Q: How can a binder grip a helical surface where greasy side chains lie among charged and polar ones? That is the problem this site on the bacterial flagellar protein FliJ poses for a nanobody.

The target: MKKVKQINLLQTKERLKQQKTISHLIQVQSEADRCLKVSNDLEELARDKAEEKQVGNAYAFQANRQLVQKLMDQREILLNRQEFLEQEKLATSIEIGRSKAKNDVLEKRKIKEKVTDARNKNSKIDESRFVSGKR

The starting nanobody: EVQLVESGGGLVQPGRSLTLSCAASGFTSSLDSMGWYRQAPGKQRELVAAIRGDGAVYADSVKGRFTISRDNAKNSIYLQMNSLRPEDTALYYCAASTSRLPFNVDYWGQGTQVTVSS

Folding the sequences together gives this model.
């Protein structure tokens, strides 16, 4: 069984794993982007509501303050979520780098095995030739 | 279905330690991630720690004090909570997902109470 064929199979397995990891990174980045966008929208809305002139009774003032607090609480949740997603992005990027490095090692070994196979083949050809005695 | 059962909560003094456990049962082979959330009175539920594969993520407020771990043979995760503070008082929920993405929760436990008080 040829070692080059075994290396090709290992590389194929690693590429499939890498595709899944890259797909995961794309999903994490999309979710992080969404969290940041919604958090910015919530901050803007909370600021607009906090700056409205209050016309009405004490009940209207309290209701507006409760709304602003709920918007700020939700914004904080999304900022915390975005921070966790940044940690996942870093971890996933490291996994992708390790996968690429592993495939590079397999490629170098494959090249060495091809050179060895070619040298063995040429050695057999050389053994079968007659030396002509040329200069 | 997957069922999650938490244990290990209790009343402890500040500075002490607790270990929370969560056992998963049922169709657990579909799970890609598990973790812990907590909810303090009057606050929304927040992620504390999650584990997927060999990697873990933590809330900034617990980094260096809490450690999440997994025992695949028992289909269980653990949260080792050291140097507990009154601010850690909350109902702690085990969470699990068929997705590796944080915050994508498919299953919740019933919760276990942790109270840190003199």
């Amino acid at each position: 069984m040829k070692k080059v064929k075994q290396i090709n199979l290992l590389q194929t397995k690693e590429r499939l794993k890498q595709q899944k990891t890259i797909s995961h990174l794309i999903q994490v980045q999309s979710e992080a982007d969404r969290c940041l966008k919604v958090s910015n929208d919530l901050e803007e809305l909370a600021r607009d509501k906090a700056e409205e002139k209050q016309v009405g009774n004490a009940y209207a003032f309290q209701a507006n303050r409760q709304l602003v607090q709920k918007l700020m609480d939700q914004r904080e949740i999304l900022l915390n979520r975005q921070e966790f997603l940044e940690q996942e992005k870093l971890a996933t990027s490291i996994e992708i780098g390790r996968s690429k490095a592993k495939n590079d090692v397999l490629e170098k070994r494959k090249i060495k095995e091809k050179v060895t196979d070619a040298r063995n083949k040429n050695s057999k050809i050389d053994e079968s030739r007659f030396v002509s005695g040329k200069r | 279905e997957v069922q999650l059962v938490e244990s290990g909560g209790g009343l402890v003094q500040p500075g002490r330690s607790l270990t929370l456990s969560c056992a998963a049962s049922g169709f657990t082979s579909s799970l890609d991630s598990m973790g812990w959330y907590r909810q303090a009175p009057g606050k929304q539920r927040e992620l504390v720690a999650a584990i997927r594969g060999d990697g873990a993520v933590y809330a900034d407020s617990v980094k260096g004090r809490f450690t999440i771990s997994r025992d695949n043979a028992k289909n269980s995760i653990y949260l080792q909570m050291n140097s507990l503070r009154p601010e850690d008082t909350a109902l702690y929920y085990c969470a699990a997902s068929t997705s590796r993405l944080p915050f994508n929760v498919d299953y919740w436990g019933q919760g276990t109470q942790v109270t840190v008080s003199s």

A: It has to cover the nonpolar groups without leaving buried charges unpaired. Every structure and outcome here reflects how a predictive model sees the interface, and none is a laboratory measurement. Numbering runs sequentially along each chain, not by an antibody scheme. Each round is compared with the reference, the best design so far.

Q: The first round is T28I, in CDR1, where T28 has no steady target contact. Does binding go down?

A: Yes, predicted binding goes down, and the variant has no reliable placement on the target. The contacts don't explain why.

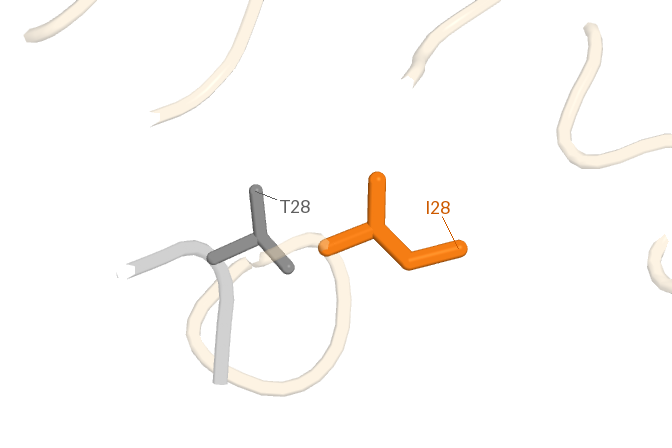
T28I, with no target residue near enough to draw; close-ups show old side chains gray, new ones orange and target residues blue. Only one of the repeated predictions is pictured each time, with dashes for its possible hydrogen bonds; the description keeps to bonds found in a majority of the models.

Q: In CDR3, R100 packs against and hydrogen-bonds to target H24, and forms salt bridges with E88 and E95. Is R100S better, worse or a tie?

A: Worse, as modelled, with no dependable binding pose. Serine is uncharged and probably too short to reach those partners.

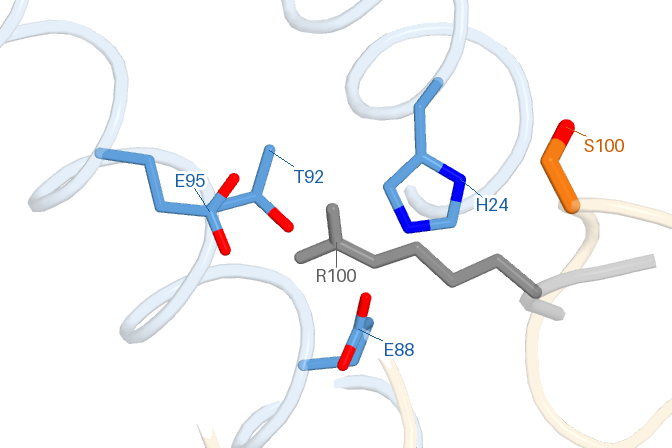
R100S overlaid on the reference pose, with target H24, E88, T92 and E95.

Q: R100K changes that same arginine, together with F103L in CDR3, where F103 rests against target R81 and F84. Does the binder attach better?

A: No, it is predicted to attach far less well, and its position is uncertain. Lysine keeps the charge but not arginine's hydrogen-bonding geometry, while leucine lacks the aromatic ring. Either loss could matter.

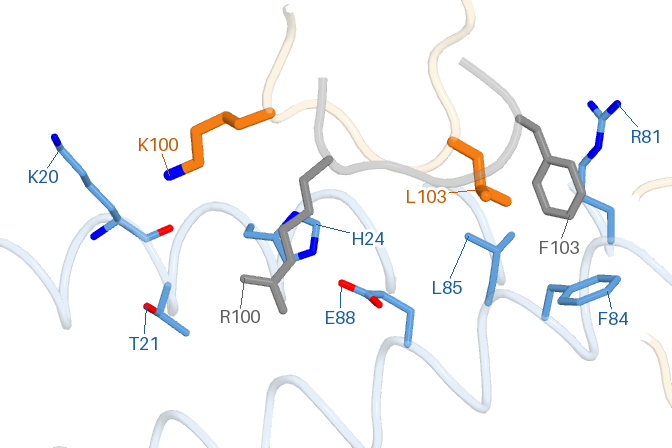
R100K and F103L overlaid on the reference pose, near target H24, R81, F84, L85 and E88.

Q: In CDR2, V57 lies against target F84 and Q87. True or false: V57A strengthens binding.

A: True, computed binding improves, and V57A enters the reference. Alanine touches the same two residues, so removing valine's branch next to the backbone may ease the fit.

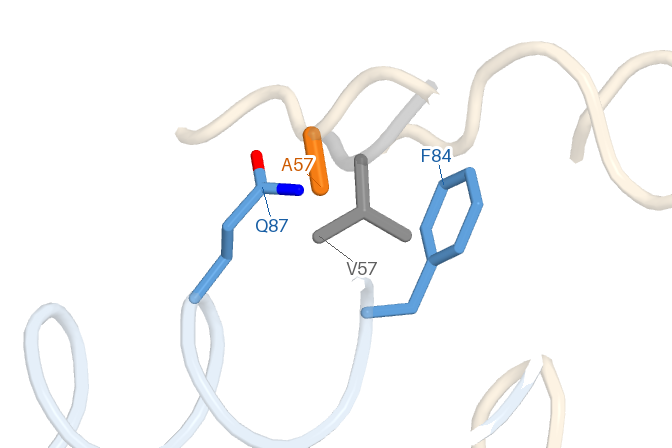
V57A with target F84 and Q87.

Q: Next door, the backbone of Y58 hydrogen-bonds to target Q87. Does Y58L reduce affinity?

A: Yes, it greatly reduces predicted affinity, and no clear pose emerges. Leucine has the same backbone groups, so that bond alone doesn't explain the loss.

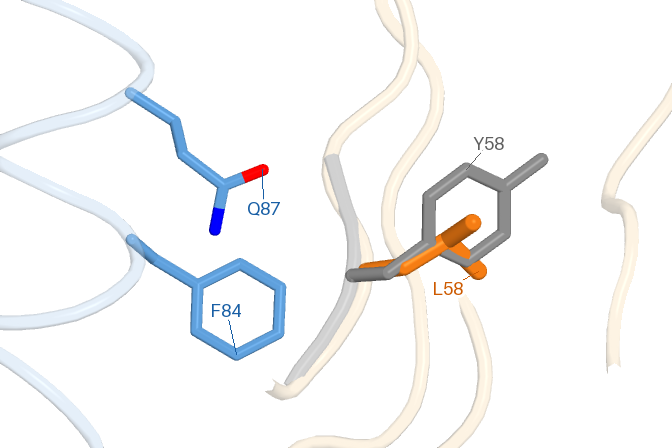
Y58L overlaid on the reference pose, with target F84 and Q87.

Q: Binder A57 contacts target F84 and Q87, while binder F103 now only grazes target L85. Do A57E and F103I together improve complementarity?

A: No, modelled binding worsens sharply, without a trustworthy pose. Glutamate may be repelled by nearby target E88, or isoleucine may fit poorly in the ring's place. The pair leaves both possibilities open.

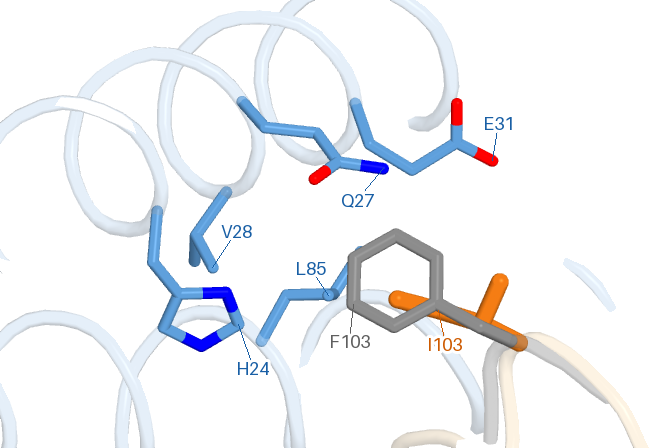
F103I overlaid on the reference pose, with target H24, Q27, V28, E31 and L85.

Q: Y58G removes the side chain from the residue whose backbone bonds to target Q87. Does binding go down?

A: Yes, predicted binding falls a long way, and the docking is uncertain. Glycine may leave this stretch of CDR2 too flexible.

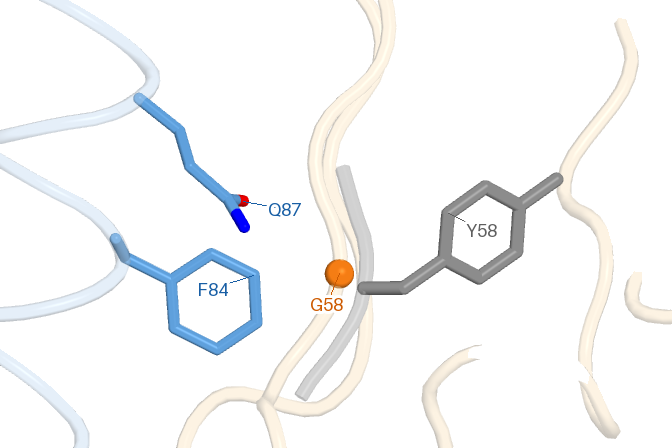
Y58G with target F84 and Q87.

Q: In CDR3, P102 sits against target L85. How would you tag P102R: better, worse or tie?

A: Far worse in the prediction, with no settled pose. Proline may hold the loop's shape, and a long, charged arginine probably suits the leucine surface poorly.

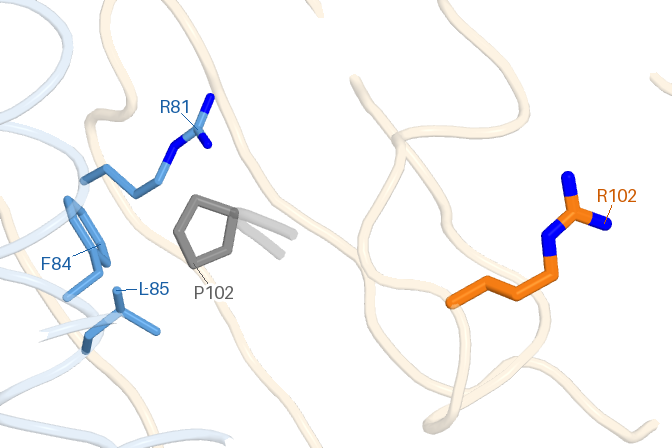
P102R overlaid on the reference pose, with target R81, F84 and L85.

Q: Binder A57 touches target F84 and Q87, and binder R100 bonds to target H24 and E88. With A57F and R100Y, does the binder attach better?

A: Yes, it is expected to attach better, and both edits join the reference. F57 reaches target F84, Q87, E88 and A91, while Y100 leans on H24 without the salt bridge. Binder Q44, in the framework, moves from target I77 to D73, and binder P102 leaves target L85. Aromatic packing may outweigh the lost charge pair, though this round cannot credit either edit alone.

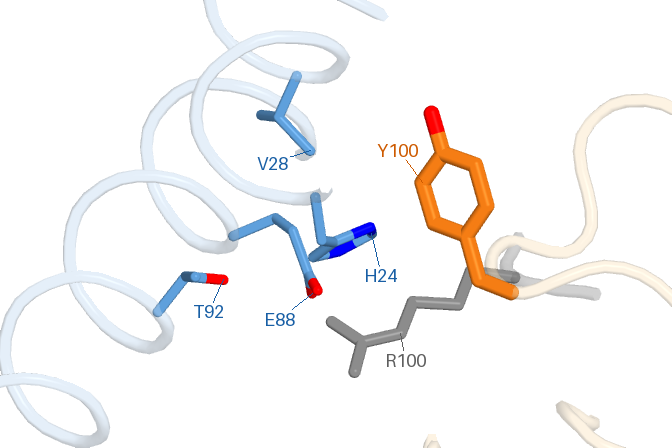
R100Y with target H24, V28, E88 and T92.

Q: In CDR2, A56 just brushes target Q87, while in CDR3 Y100 rests on target H24. True or false: A56V with Y100R strengthens binding.

A: False; predicted binding weakens. R100 touches target H24, forms salt bridges with E88 and E95, and hydrogen-bonds to T92. However, binder Q44 returns from target D73 to I77, and binder A50 loses target F84. Either edit might shift the binder enough to cancel the polar gains.

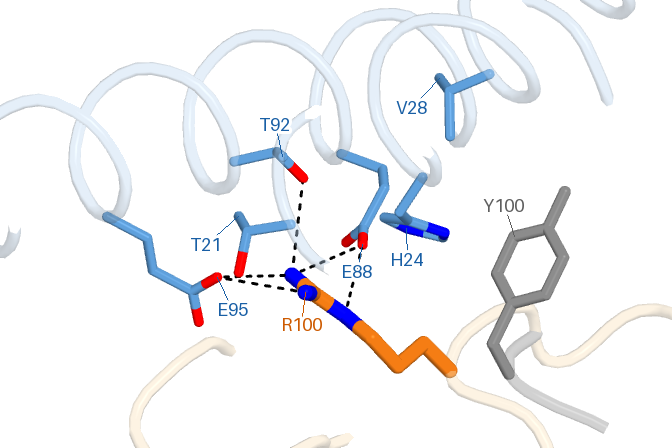
Y100R near target H24, E88, T92 and E95.

Q: G55, in CDR2, makes no lasting target contact. Does G55V reduce affinity?

A: No, it raises computed affinity and is carried forward. V55 only skims target A91, but binder Y100 gains packing with target L85 and E88, and binder L101 with target F84. The benefit may be indirect, through how the loops settle.

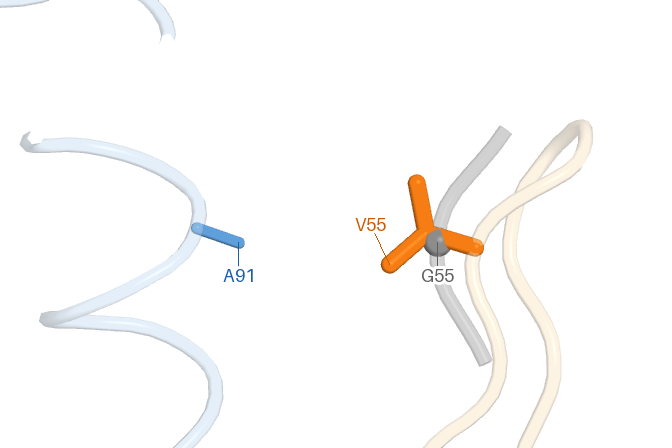
G55V with target A91.

Q: Binder F57 covers target F84, Q87 and E88. Does F57Y improve complementarity?

A: No, modelled binding is essentially unchanged, so F57 stays. Tyrosine keeps that packing and adds a hydrogen bond to E88, which may only repay the cost of taking its hydroxyl out of water.

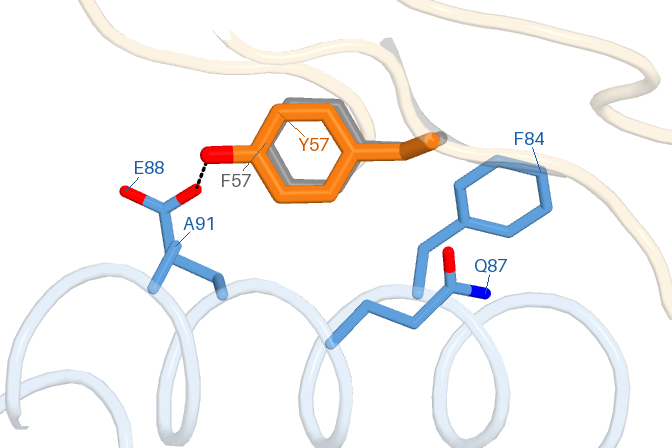
F57Y with target F84, Q87, E88 and A91.

Q: F57N offers those same three target residues a small amide instead of a ring. Does binding go down?

A: No, predicted binding stays about level, and the reference stands. N57 packs against target F84 and Q87 and hydrogen-bonds to E88, while binder R52 gains a salt bridge to target E95. These polar gains may offset some lost CDR3 packing.

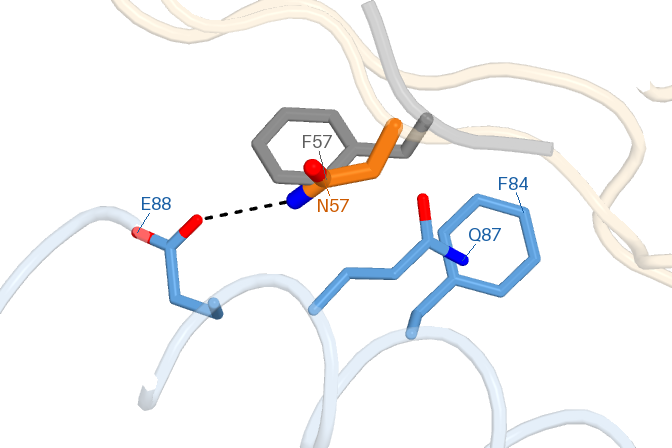
F57N with target F84, Q87 and E88.

Q: Binder Y100 now contacts target H24, V28, L85 and E88 and hydrogen-bonds to E31. Is Y100F better, worse or a tie?

A: A predicted tie, so Y100 remains. Phenylalanine loses the hydrogen bond but keeps the packing and adds target Q27, suggesting that the ring matters more than the hydroxyl.

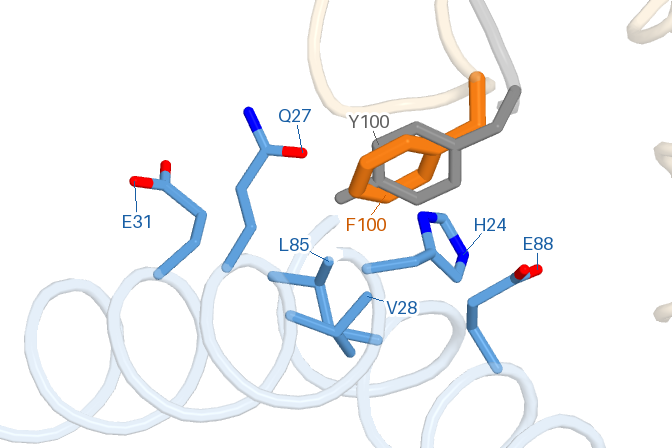
Y100F with target H24, Q27, V28, E31, L85 and E88.

Q: N104, in CDR3, has no consistent target partner. After N104D, does the binder attach better?

A: No, it is predicted to attach less well. D104 has no steady partner either, but among other shifts, binder Y100 loses target V28 and L85, and binder L101 trades target F84 for H24. The new charge may disturb the loop.

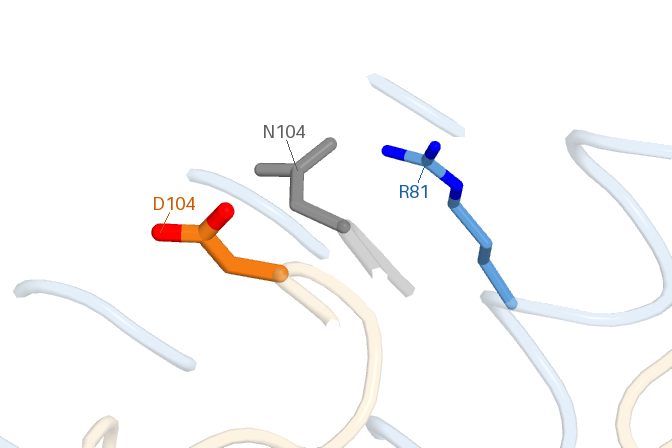
N104D with target R81.

Q: Binder Y58 still bonds to target Q87 through its backbone. True or false: Y58H strengthens binding.

A: False; computed binding gets much weaker. The backbone bond survives, but binder L101 and F103 both lose target F84, and binder Y100 loses target V28. Tyrosine may support the binder's shape in a way the smaller, more polar histidine cannot.

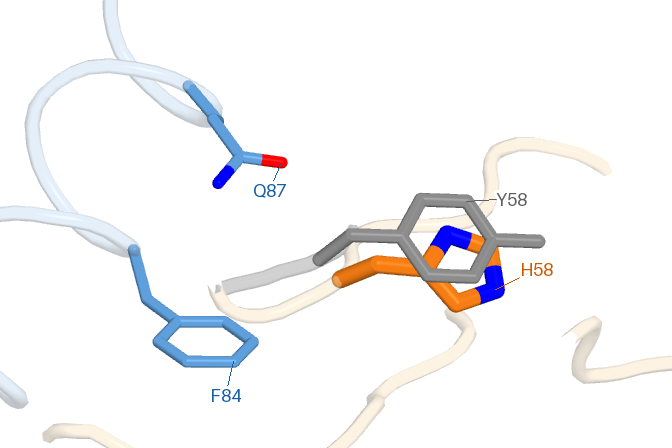
Y58H with target F84 and Q87.

Q: Does Y58L reduce affinity in the current reference, starting from that same bond to target Q87?

A: Yes, it reduces predicted affinity. Again the bond holds while the same CDR3 contacts disappear, which fits an indirect, structural role for tyrosine.

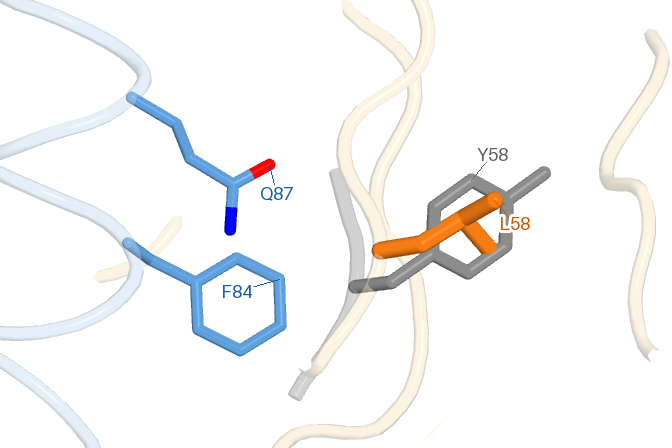
Y58L with target F84 and Q87.

Q: Which design ranks highest overall?

A: The one with G55V, V57F and R100Y relative to the start. It is predicted to bind far better than the starting nanobody, with a confidently modelled interface.

Its sequence: EVQLVESGGGLVQPGRSLTLSCAASGFTSSLDSMGWYRQAPGKQRELVAAIRGDVAFYADSVKGRFTISRDNAKNSIYLQMNSLRPEDTALYYCAASTSYLPFNVDYWGQGTQVTVSS

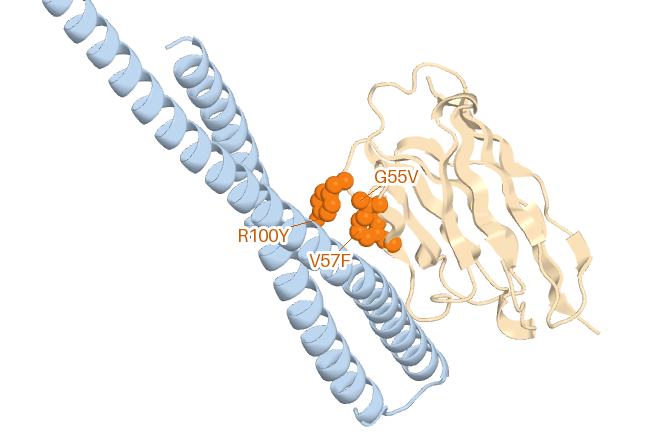
The final complex, with the target pale blue, the binder pale orange and the side chains of G55V, V57F and R100Y as orange spheres.

Q: What does this target want from a binder?

A: The predictions favor nonpolar cover around target F84, supplied by binder L47, A50, F57, A59, L101 and F103. They also favor an aromatic ring at binder position 100, either tyrosine or phenylalanine, spanning target H24, V28, L85 and E88. Position 57 accepts phenylalanine, tyrosine or asparagine about equally, and valine beats glycine at 55. Polar links surround this core: binder R52 to target E88, binder Q44 to target D73, and the backbone of binder Y58 to target Q87.

The predictions favor keeping tyrosine at 58 and avoiding isoleucine at 28, valine at 57, serine at 100, arginine at 102 and aspartate at 104. Replacing F103 or putting glutamate at 57 looks risky, though that evidence comes only from paired edits. Extra hydrogen bonds and salt bridges bring no assured gain in predicted binding, especially when packing around target F84 is lost.